# Antibody Fv substitutions against FliT

The target was the protein FliT from *Chitinimonas taiwanensis*.

Target sequence: MAYRDLLLSTQELQTLARQEEWDALLEALPRQQAAQQAIEAAAPNLQQMPAEQREVLVDLLQQVEAANKETMTRIAAWRAEVATILDEIDSTRANAQRLHRAYGA

Starting Fv, numbered sequentially along each chain: VH: EVKLEESGGGLVQPGGSMKLSCATSGFNFGPIYFDWVRQSPEKGLEWVAEIFGVLLSHATYYAESVKGRFTISRDDSKRRVYLQMNTLRAEDTGIYYCTGFDSDTFSFRYWGQGTLVTVSA VL: DVVMTQTPLSLPVSLGNQASISCRSSQSVLGSNGKNYLHWYLQKPGQSPKLLIYKASNRASGVPDRFSGSGSGTDFTLKISRVEAEDLGVYFCSQNRYFPTTFGSGTKLEIK

Computed backbone of the complex, before any changes:
């Protein structure tokens, strides 16, 4: 069922983000994308589902949303860490050039 | 903290149009879908329309009394829900609430304070 | 549509006494999973409705334990064991087992 595939692929991404396995995370993205496309193609008739069936679907989609949010938070933290490192490298290079011009000449 | 805030209500003549807006914020693991519920002295609380999230292709559903006249929509980037109301009738008069569905309780847990729509000659 | 019938429509009660409100649905709201998709809302004067009890008997967060819900299938009861002034307002039951969601007409709780 496409909804189960979406949950499993989403949880895989979440696990990889927790482990900071960023290359593996990028390789796993197509499976989640395929599951999402299958759900969009299926277009279920929710109006005819009684609550006990809708609740299962809603609970599953809530788990997907929660896992996606954690994954995106961890990706954002990682990008911020990389940006900080790049800024430190730029500052160190600029400071070294400034000191060299002032004292090394 | 979850917040819903409706706007756009007012006085309108029969046959007129009006668009309601609902600003939403603070949803974590929150509702997959949003609803409009209205309240009048004659009919009490009456469900009006529902819109699902992108994972369900923004599917929409309407009460029989408003089909073909009302359109629910959402803008996820602005965190807003809308209700376009056309061909308004006196019986559409009421307080319109934007509601957020809560999956843990499987019910309407989050309600705005409502916006008054009056349809009168 | 599932019709929700509440009784009484108005309930005068003395502070400290018990109040009991009935809700009946025209179809069973008991799911095949054993859960009742019946909810209670309280609308205090000048406020929007607020979830009080969900799935027949579960209190929403922050709801005092003097509120209890019971019943199954088509017949449900909300009880307030010791009514306080802050409990005044209109109580609505609602079902969402079947589309569309429907509400009872409300029971106004008043102090004698």
């Amino acid at each position: 069922m496409a909804y189960r595939d979406l949950l499993l692929s989403t949880q895989e991404l979440q696990t990889l983000a927790r482990q900071e396995e960023w290359d593996a995370l990028l390789e796993a993205l197509p499976r989640q994308q395929a599951a999402q496309q299958a759900i969009e193609a299926a277009a279920p008739n929710l109006q005819q589902m009684p609550a006990e069936q809708r609740e299962v679907l809603v609970d599953l989609l809530q788990q997907v949303e929660a896992a996606n949010k954690e994954t995106m938070t961890r990706i954002a933290a990682w990008r911020a860490e990389v940006a900080t490192i790049l800024d430190e490298i730029d500052s160190t290079r600029a400071n070294a050039q400034r000191l060299h011009r002032a004292y090394g000449a | 903290e979850v917040k819903l805030e409706e706007s756009g209500g007012g006085l309108v003549q029969p046959g007129g149009s009006m668009k309601l807006s609902c600003a939403t914020s603070g949803f974590n693991f929150g509702p997959i879908y949003f609803d409009w519920v209205r309240q009048s002295p004659e009919k009490g609380l009456e469900w009006v329309a529902e819109i699902f999230g992108v994972l369900l292709s923004h599917a929409t559903y309407y009460a029989e009394s408003v089909k073909g006249r009302f359109t629910i929509s959402r803008d996820d980037s602005k965190r807003r829900v809308y209700l376009q109301m056309n061909t308004l009738r006196a019986e559409d008069t009421g307080i319109y609430y934007c509601t957020g569905f809560d999956s843990d309780t499987f019910s309407f847990r989050y309600w705005g304070q409502g916006t008054l729509v009056t349809v009168s000659a | 549509d599932v019709v929700m019938t509440q009784t009484p429509l108005s309930l005068p009660v003395s502070l400290g006494n018990q109040a009991s409100i009935s809700c009946r649905s025209s179809q069973s709201v008991l799911g095949s999973n054993g859960k009742n998709y019946l909810h209670w809302y309280l609308q205090k004067p000048g406020q929007s409705p607020k979830l009080l009890i969900y799935k027949a008997s579960n209190r929403a967060s922050g709801v005092p334990d003097r509120f209890s819900g019971s019943g199954s299938g088509t017949d449900f009861t909300l009880k307030i064991s010791r009514v306080e002034a802050e409990d005044l307002g209109v109580y609505f039951c609602s079902q969402n087992r079947y589309f569309p969601t429907t509400f009872g007409s409300g029971t106004k709780l008043e102090i004698k």

All structures and binding effects described here were computed, and none was measured.

## Round 1: Light-chain Y98M

Light-chain Y98M, in CDR-L3, left predicted binding essentially unchanged, and the starting design remained the current lead. Tyrosine had only grazed target Pro50, and methionine only grazed target Arg54, so neither seemed to contribute much.

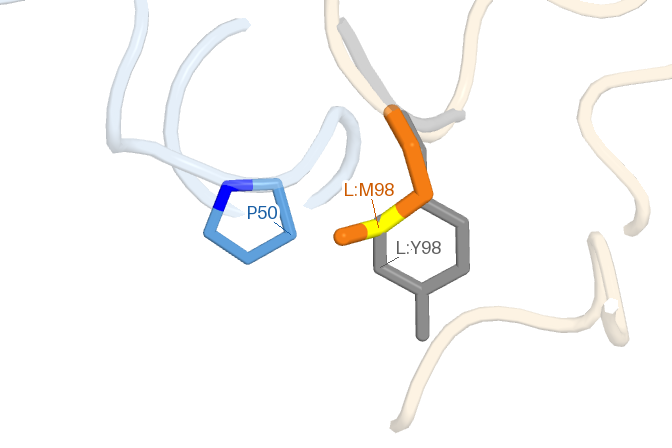
Light-chain Y98M is shown near target Pro50, with the old side chain gray, the new one orange and target residues blue. Each close-up shows one of several predicted models, with close polar atoms joined by dashes; a bond that most other predictions lack is treated as absent in the text.

## Round 2: Heavy-chain F106D, light-chain R97L and Y98I

Heavy-chain F106D (CDR-H3) with light-chain R97L and Y98I (CDR-L3) underperformed severely in silico and was dropped. Heavy-chain Phe106 had packed against target Ala51, Arg54 and Glu55. Light-chain Arg97 had formed a salt bridge with target Glu52 and backbone hydrogen bonds to Ala51 and Arg54. The variant could not be docked reliably. Removing a ring and a positive charge while adding an acid near target glutamates may have hurt, but no single substitution could be blamed.

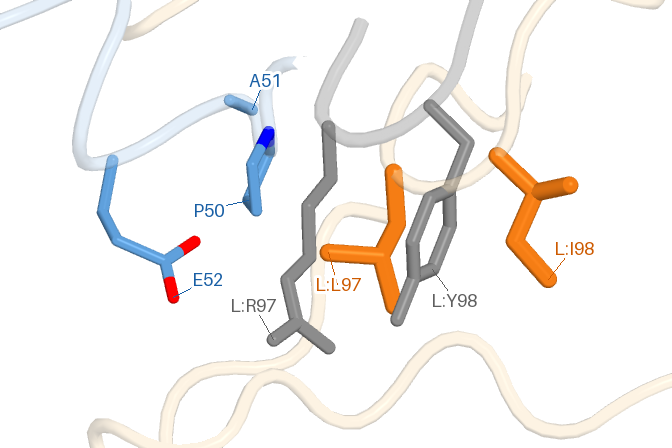
Light-chain R97L and Y98I are shown with target Pro50, Ala51 and Glu52.

## Round 3: Heavy-chain L55W

Heavy-chain L55W, in CDR-H2, was predicted to improve binding and became the current lead. Leucine had rested on target Leu61 and Val64. Tryptophan kept both, reached Leu6 and Asn68, and hydrogen-bonded to Glu65. Its broad ring and polar NH probably suited this hydrophobic patch with a polar rim. Heavy-chain Asn28 and Ser57 also gained hydrogen bonds to target Glu65 and Glu40, respectively.

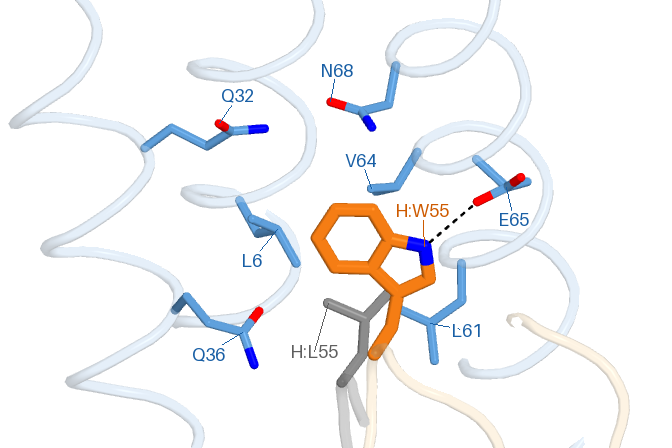
Heavy-chain L55W is shown among target Leu6, Leu61, Val64, Glu65 and Asn68.

## Round 4: Heavy-chain L56Y, light-chain Y37R and F99Y

Combining heavy-chain L56Y (CDR-H2), light-chain Y37R (CDR-L1) and light-chain F99Y (CDR-L3) put the design far behind in the prediction, so the current lead stayed. Heavy-chain Leu56 had lain against target Tyr3, Leu46, Leu57 and Leu61. Light-chain Tyr37 had hydrogen-bonded to target Glu55, and light-chain Phe99 had touched target Leu46, Gln47 and Arg54. No trustworthy binding mode emerged, leaving crowding or lost aromatic packing as untested explanations.

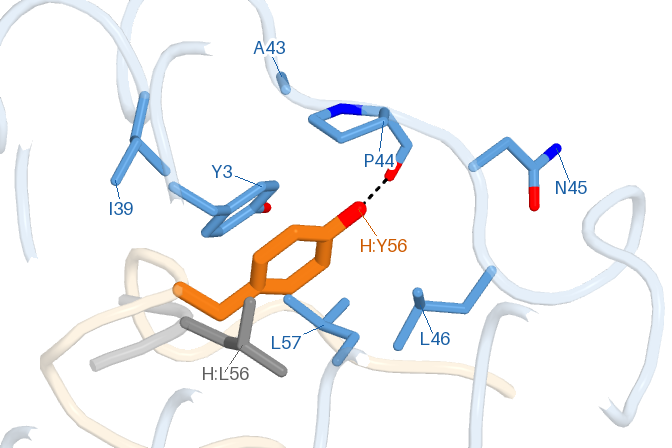
Heavy-chain L56Y is shown with target Tyr3, Ile39, Leu46 and Leu57.

## Round 5: Heavy-chain F52W and H58Y, light-chain F99N

Heavy-chain F52W and H58Y (CDR-H2) with light-chain F99N (CDR-L3) outperformed the current lead in silico, and all three were carried forward. Heavy-chain Trp52 extended phenylalanine's contact with target Leu46 to Val58 and Leu61. Light-chain Asn99 traded some packing for hydrogen bonds to the backbone of target Leu46 and Gln47, in a loop. Heavy-chain position 58 made no lasting contact either way. Wider hydrophobic coverage and backbone pairing were both plausible contributors, but could not be separated.

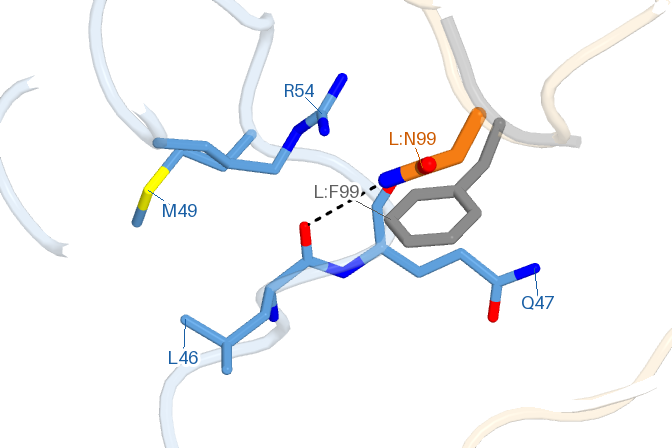
Light-chain F99N is shown beside target Leu46, Gln47, Met49 and Arg54.

## Round 6: Light-chain R97Y

Light-chain R97Y, in CDR-L3, came out level in the prediction and was not kept. Tyrosine replaced the salt bridge to target Glu52 with packing and a hydrogen bond, and still touched Ala51, although the backbone bond to Ala51 disappeared. A positive charge therefore seemed dispensable when another large, polar side chain took its place.

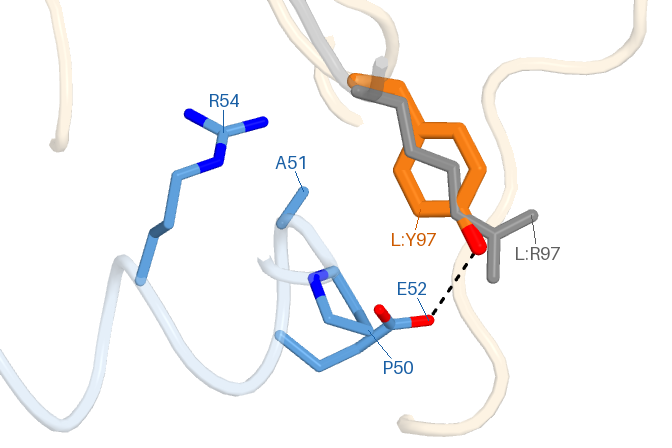
Light-chain R97Y is shown with target Pro50, Ala51, Glu52 and Arg54.

## Round 7: Heavy-chain S103I

Heavy-chain S103I, in CDR-H3, made little difference in silico, so serine stayed. Its hydrogen bond to target Gln62 gave way to isoleucine packing against Val58, Asp59 and Gln62. On this partly polar surface, the exchange appeared roughly even.

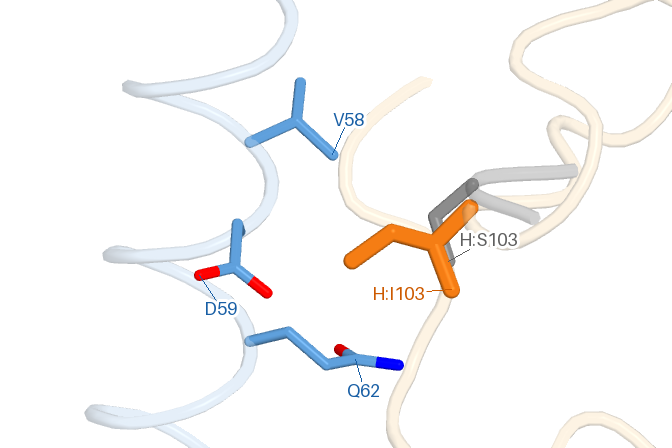
Heavy-chain S103I is shown against target Val58, Asp59 and Gln62.

## Round 8: Heavy-chain L56F

Heavy-chain L56F, in CDR-H2, was predicted to impair binding and was discarded. Phenylalanine kept leucine's contacts with target Tyr3 and Leu61 and added Ile39, Leu46 and Leu57. However, neighboring heavy-chain Trp55 lost a backbone hydrogen bond to target Gln36. The extra contacts may have reflected crowding, with the ring nudging the loop out of position.

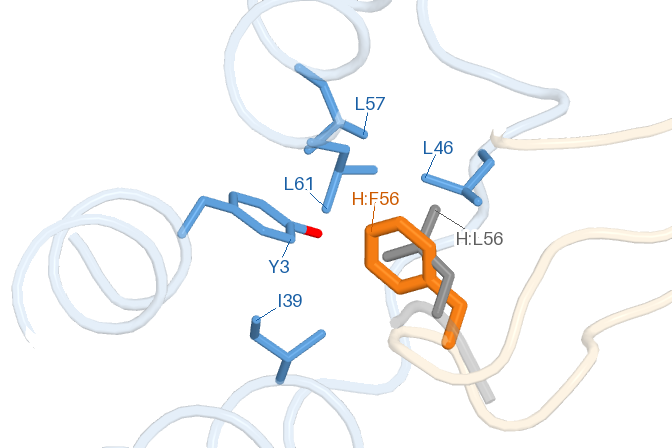
Heavy-chain L56F is shown among target Tyr3, Ile39, Leu46, Leu57 and Leu61.

## Round 9: Heavy-chain G30L and F106Y, light-chain K55R

Heavy-chain G30L (CDR-H1) and F106Y (CDR-H3), together with light-chain K55R (CDR-L2), roughly matched the current lead in silico and were not adopted. Heavy-chain Tyr106 preserved the ring's packing and added a hydrogen bond to target Arg54. Light-chain Arg55 lost lysine's salt bridge to target Glu55, while heavy-chain position 30 stayed at the fringe of target Glu65. Gains and losses may have canceled.

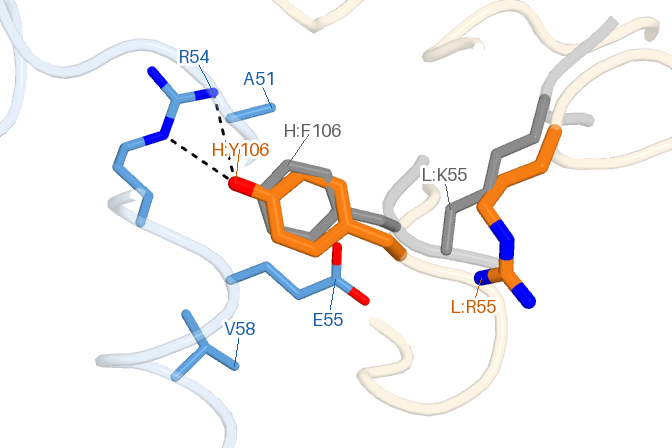
Heavy-chain F106Y and light-chain K55R are shown with target Ala51, Arg54, Glu55 and Val58.

## Round 10: Heavy-chain L56A

Heavy-chain L56A, in CDR-H2, came out ahead in the prediction and became the current lead. Leucine had pressed against target Tyr3 and Leu61, whereas alanine only brushed them and Leu46. Other heavy-chain residues gained packing on the target: Tyr33 on Val58, Trp52 on Leu57 and Trp55 on Glu65. A smaller side chain probably let these rings settle more closely. Heavy-chain Trp55 again lost its bond to target Gln36, so that loss alone was unlikely to explain round 8.

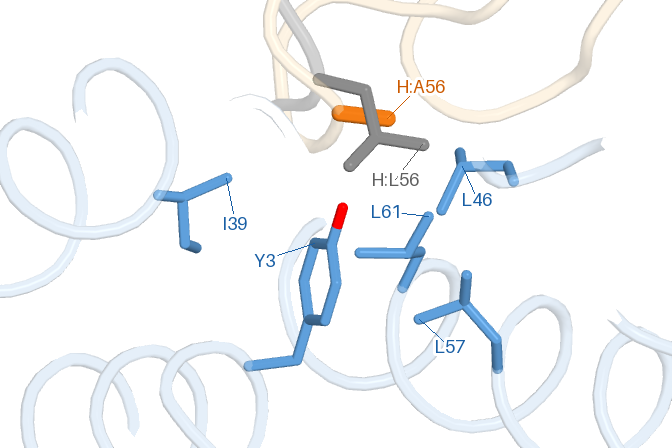
Heavy-chain L56A is shown among target Tyr3, Ile39, Leu46, Leu57 and Leu61.

## Round 11: Light-chain N99P

With light-chain N99P, in CDR-L3, predicted binding held steady, and asparagine was retained. Proline gave up the hydrogen bond to the backbone of target Gln47 but packed against Gln47 and Arg54. That hydrogen bond appeared replaceable by compact nonpolar contact.

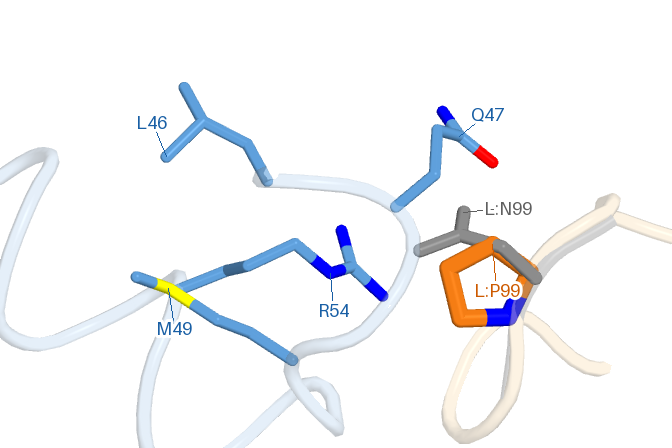
Light-chain N99P is shown beside target Leu46, Gln47, Met49 and Arg54.

## Round 12: Light-chain K35Q

Light-chain K35Q, in CDR-L1, had no clear effect in silico and was set aside. Glutamine scarcely reached target Glu55, with which lysine had formed a salt bridge. Light-chain Tyr37 and Lys55 still engaged that glutamate, perhaps making the bridge redundant.

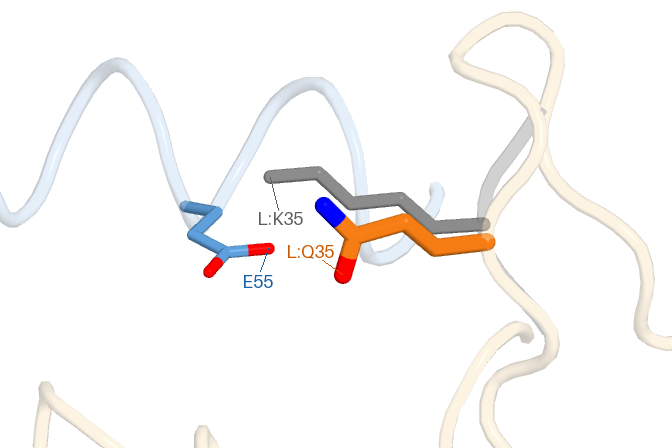
Light-chain K35Q is shown near target Glu55.

## Round 13: Heavy-chain W52M

Heavy-chain W52M, in CDR-H2, underperformed in silico, so tryptophan stayed. Its ring had spanned target Leu46, Leu57, Val58 and Leu61, while methionine reached only Leu46. Heavy-chain Pro31 also lost contact with target Gln62. Hydrophobicity alone seemed insufficient here without a broad side chain to cover the patch.

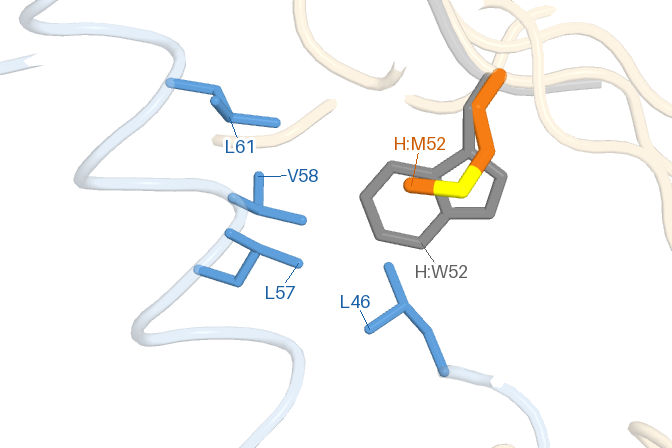
Heavy-chain W52M is shown with target Leu46, Leu57, Val58 and Leu61.

## Round 14: Light-chain N96R

Light-chain N96R, in CDR-L3, came out about even in the prediction and was not carried forward. Arginine placed a positive charge near target Arg54, but the backbone hydrogen bond to that residue survived. Any repulsion was apparently small or offset elsewhere.

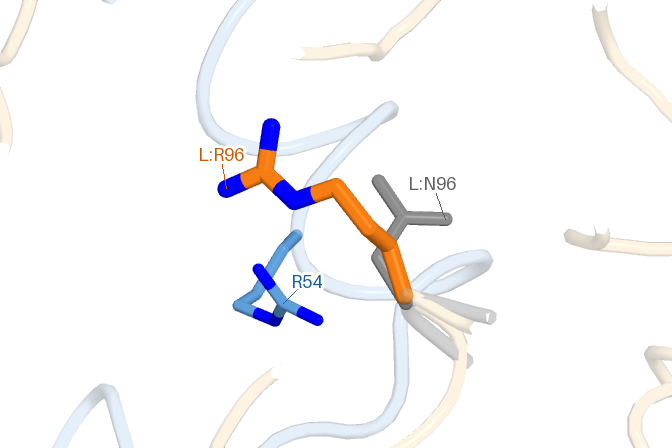
Light-chain N96R is shown near target Arg54.

## Round 15: Heavy-chain W55G, light-chain G31D and N96Y

Heavy-chain W55G (CDR-H2) with light-chain G31D (CDR-L1) and N96Y (CDR-L3) fell behind the current lead in the prediction and was dropped. Glycine surrendered tryptophan's packing on target Leu6, Val64, Glu65 and Asn68, along with its hydrogen bond to Glu65. Light-chain Asp31 brought a like charge beside target Glu52, and light-chain Ser32 and Asn33 lost their contacts there. Light-chain Tyr96 kept the backbone bond to target Arg54. The missing ring, the repulsion or both could have been responsible.

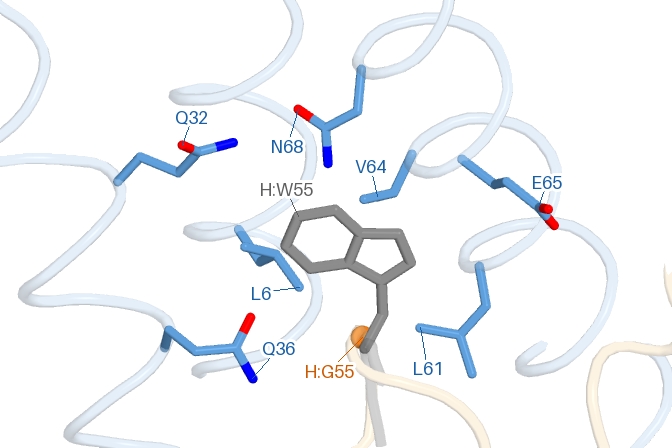
Heavy-chain W55G is shown among target Leu6, Leu61, Val64, Glu65 and Asn68.

## Round 16: Heavy-chain P31L

Heavy-chain P31L, in CDR-H1, was neutral in silico, and proline remained. Proline had touched target Gln62 and Glu65, whereas leucine made no persistent contact. New packing by heavy-chain Trp55 on target Gln32 and Gln36 may have compensated, or proline's contacts may have mattered little.

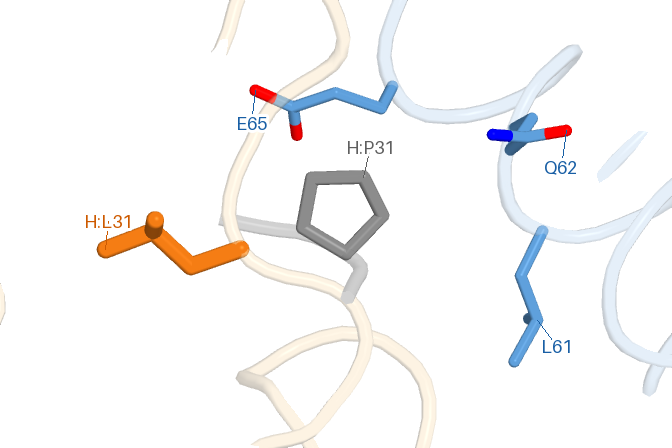
Heavy-chain P31L is shown with target Leu61, Gln62 and Glu65.

## Round 17: Light-chain N96L

Light-chain N96L, in CDR-L3, performed much like the current lead in silico and was not kept. Leucine only skimmed target Ala51, and the backbone hydrogen bonds from light-chain positions 96 and 97 to target Arg54 both vanished. The contacts did not clearly explain why this cost so little.

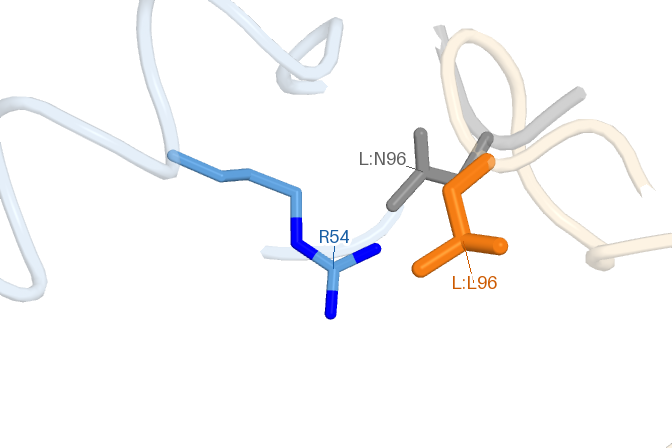
Light-chain N96L is shown near target Arg54.

## The final design and what FliT wants

The best design came from round 10 and carried heavy-chain F52W, L55W, L56A and H58Y with light-chain F99N. It far outperformed the starting Fv in silico, and its interface was modelled with confidence.

Final Fv: VH: EVKLEESGGGLVQPGGSMKLSCATSGFNFGPIYFDWVRQSPEKGLEWVAEIWGVWASYATYYAESVKGRFTISRDDSKRRVYLQMNTLRAEDTGIYYCTGFDSDTFSFRYWGQGTLVTVSA VL: DVVMTQTPLSLPVSLGNQASISCRSSQSVLGSNGKNYLHWYLQKPGQSPKLLIYKASNRASGVPDRFSGSGSGTDFTLKISRVEAEDLGVYFCSQNRYNPTTFGSGTKLEIK

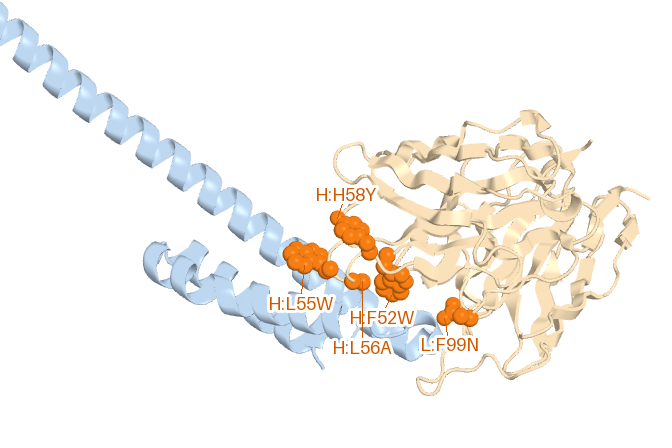
The final complex is shown with the target pale blue, the binder pale orange and side chains that differ from the start as orange spheres.

The predictions favored broad aromatic side chains in CDR-H2, laid across the target's hydrophobic helical surface. Heavy-chain Trp52 covered target Leu46, Leu57, Val58 and Leu61, where methionine fell short. Heavy-chain Trp55 covered target Leu6, Val64 and Asn68 and hydrogen-bonded to Glu65. Heavy-chain position 56 did best when small, with alanine ahead of leucine and leucine ahead of phenylalanine.

Around target Ala51, Glu52, Arg54 and Glu55, the favored designs kept rings at heavy-chain 106 and light-chain 37, though neither was tested alone. Individual polar contacts were more negotiable: light-chain 35, 96, 97 and 99 and heavy-chain 103 each tolerated a change of chemistry without predicted gain.

The predictions argued against bulk at heavy-chain 56 and against shrinking the side chain at heavy-chain 52. More tentatively, because the evidence involved combined substitutions, they disfavored removing the ring at heavy-chain 55 or placing acidic side chains beside target Glu52 and Glu55.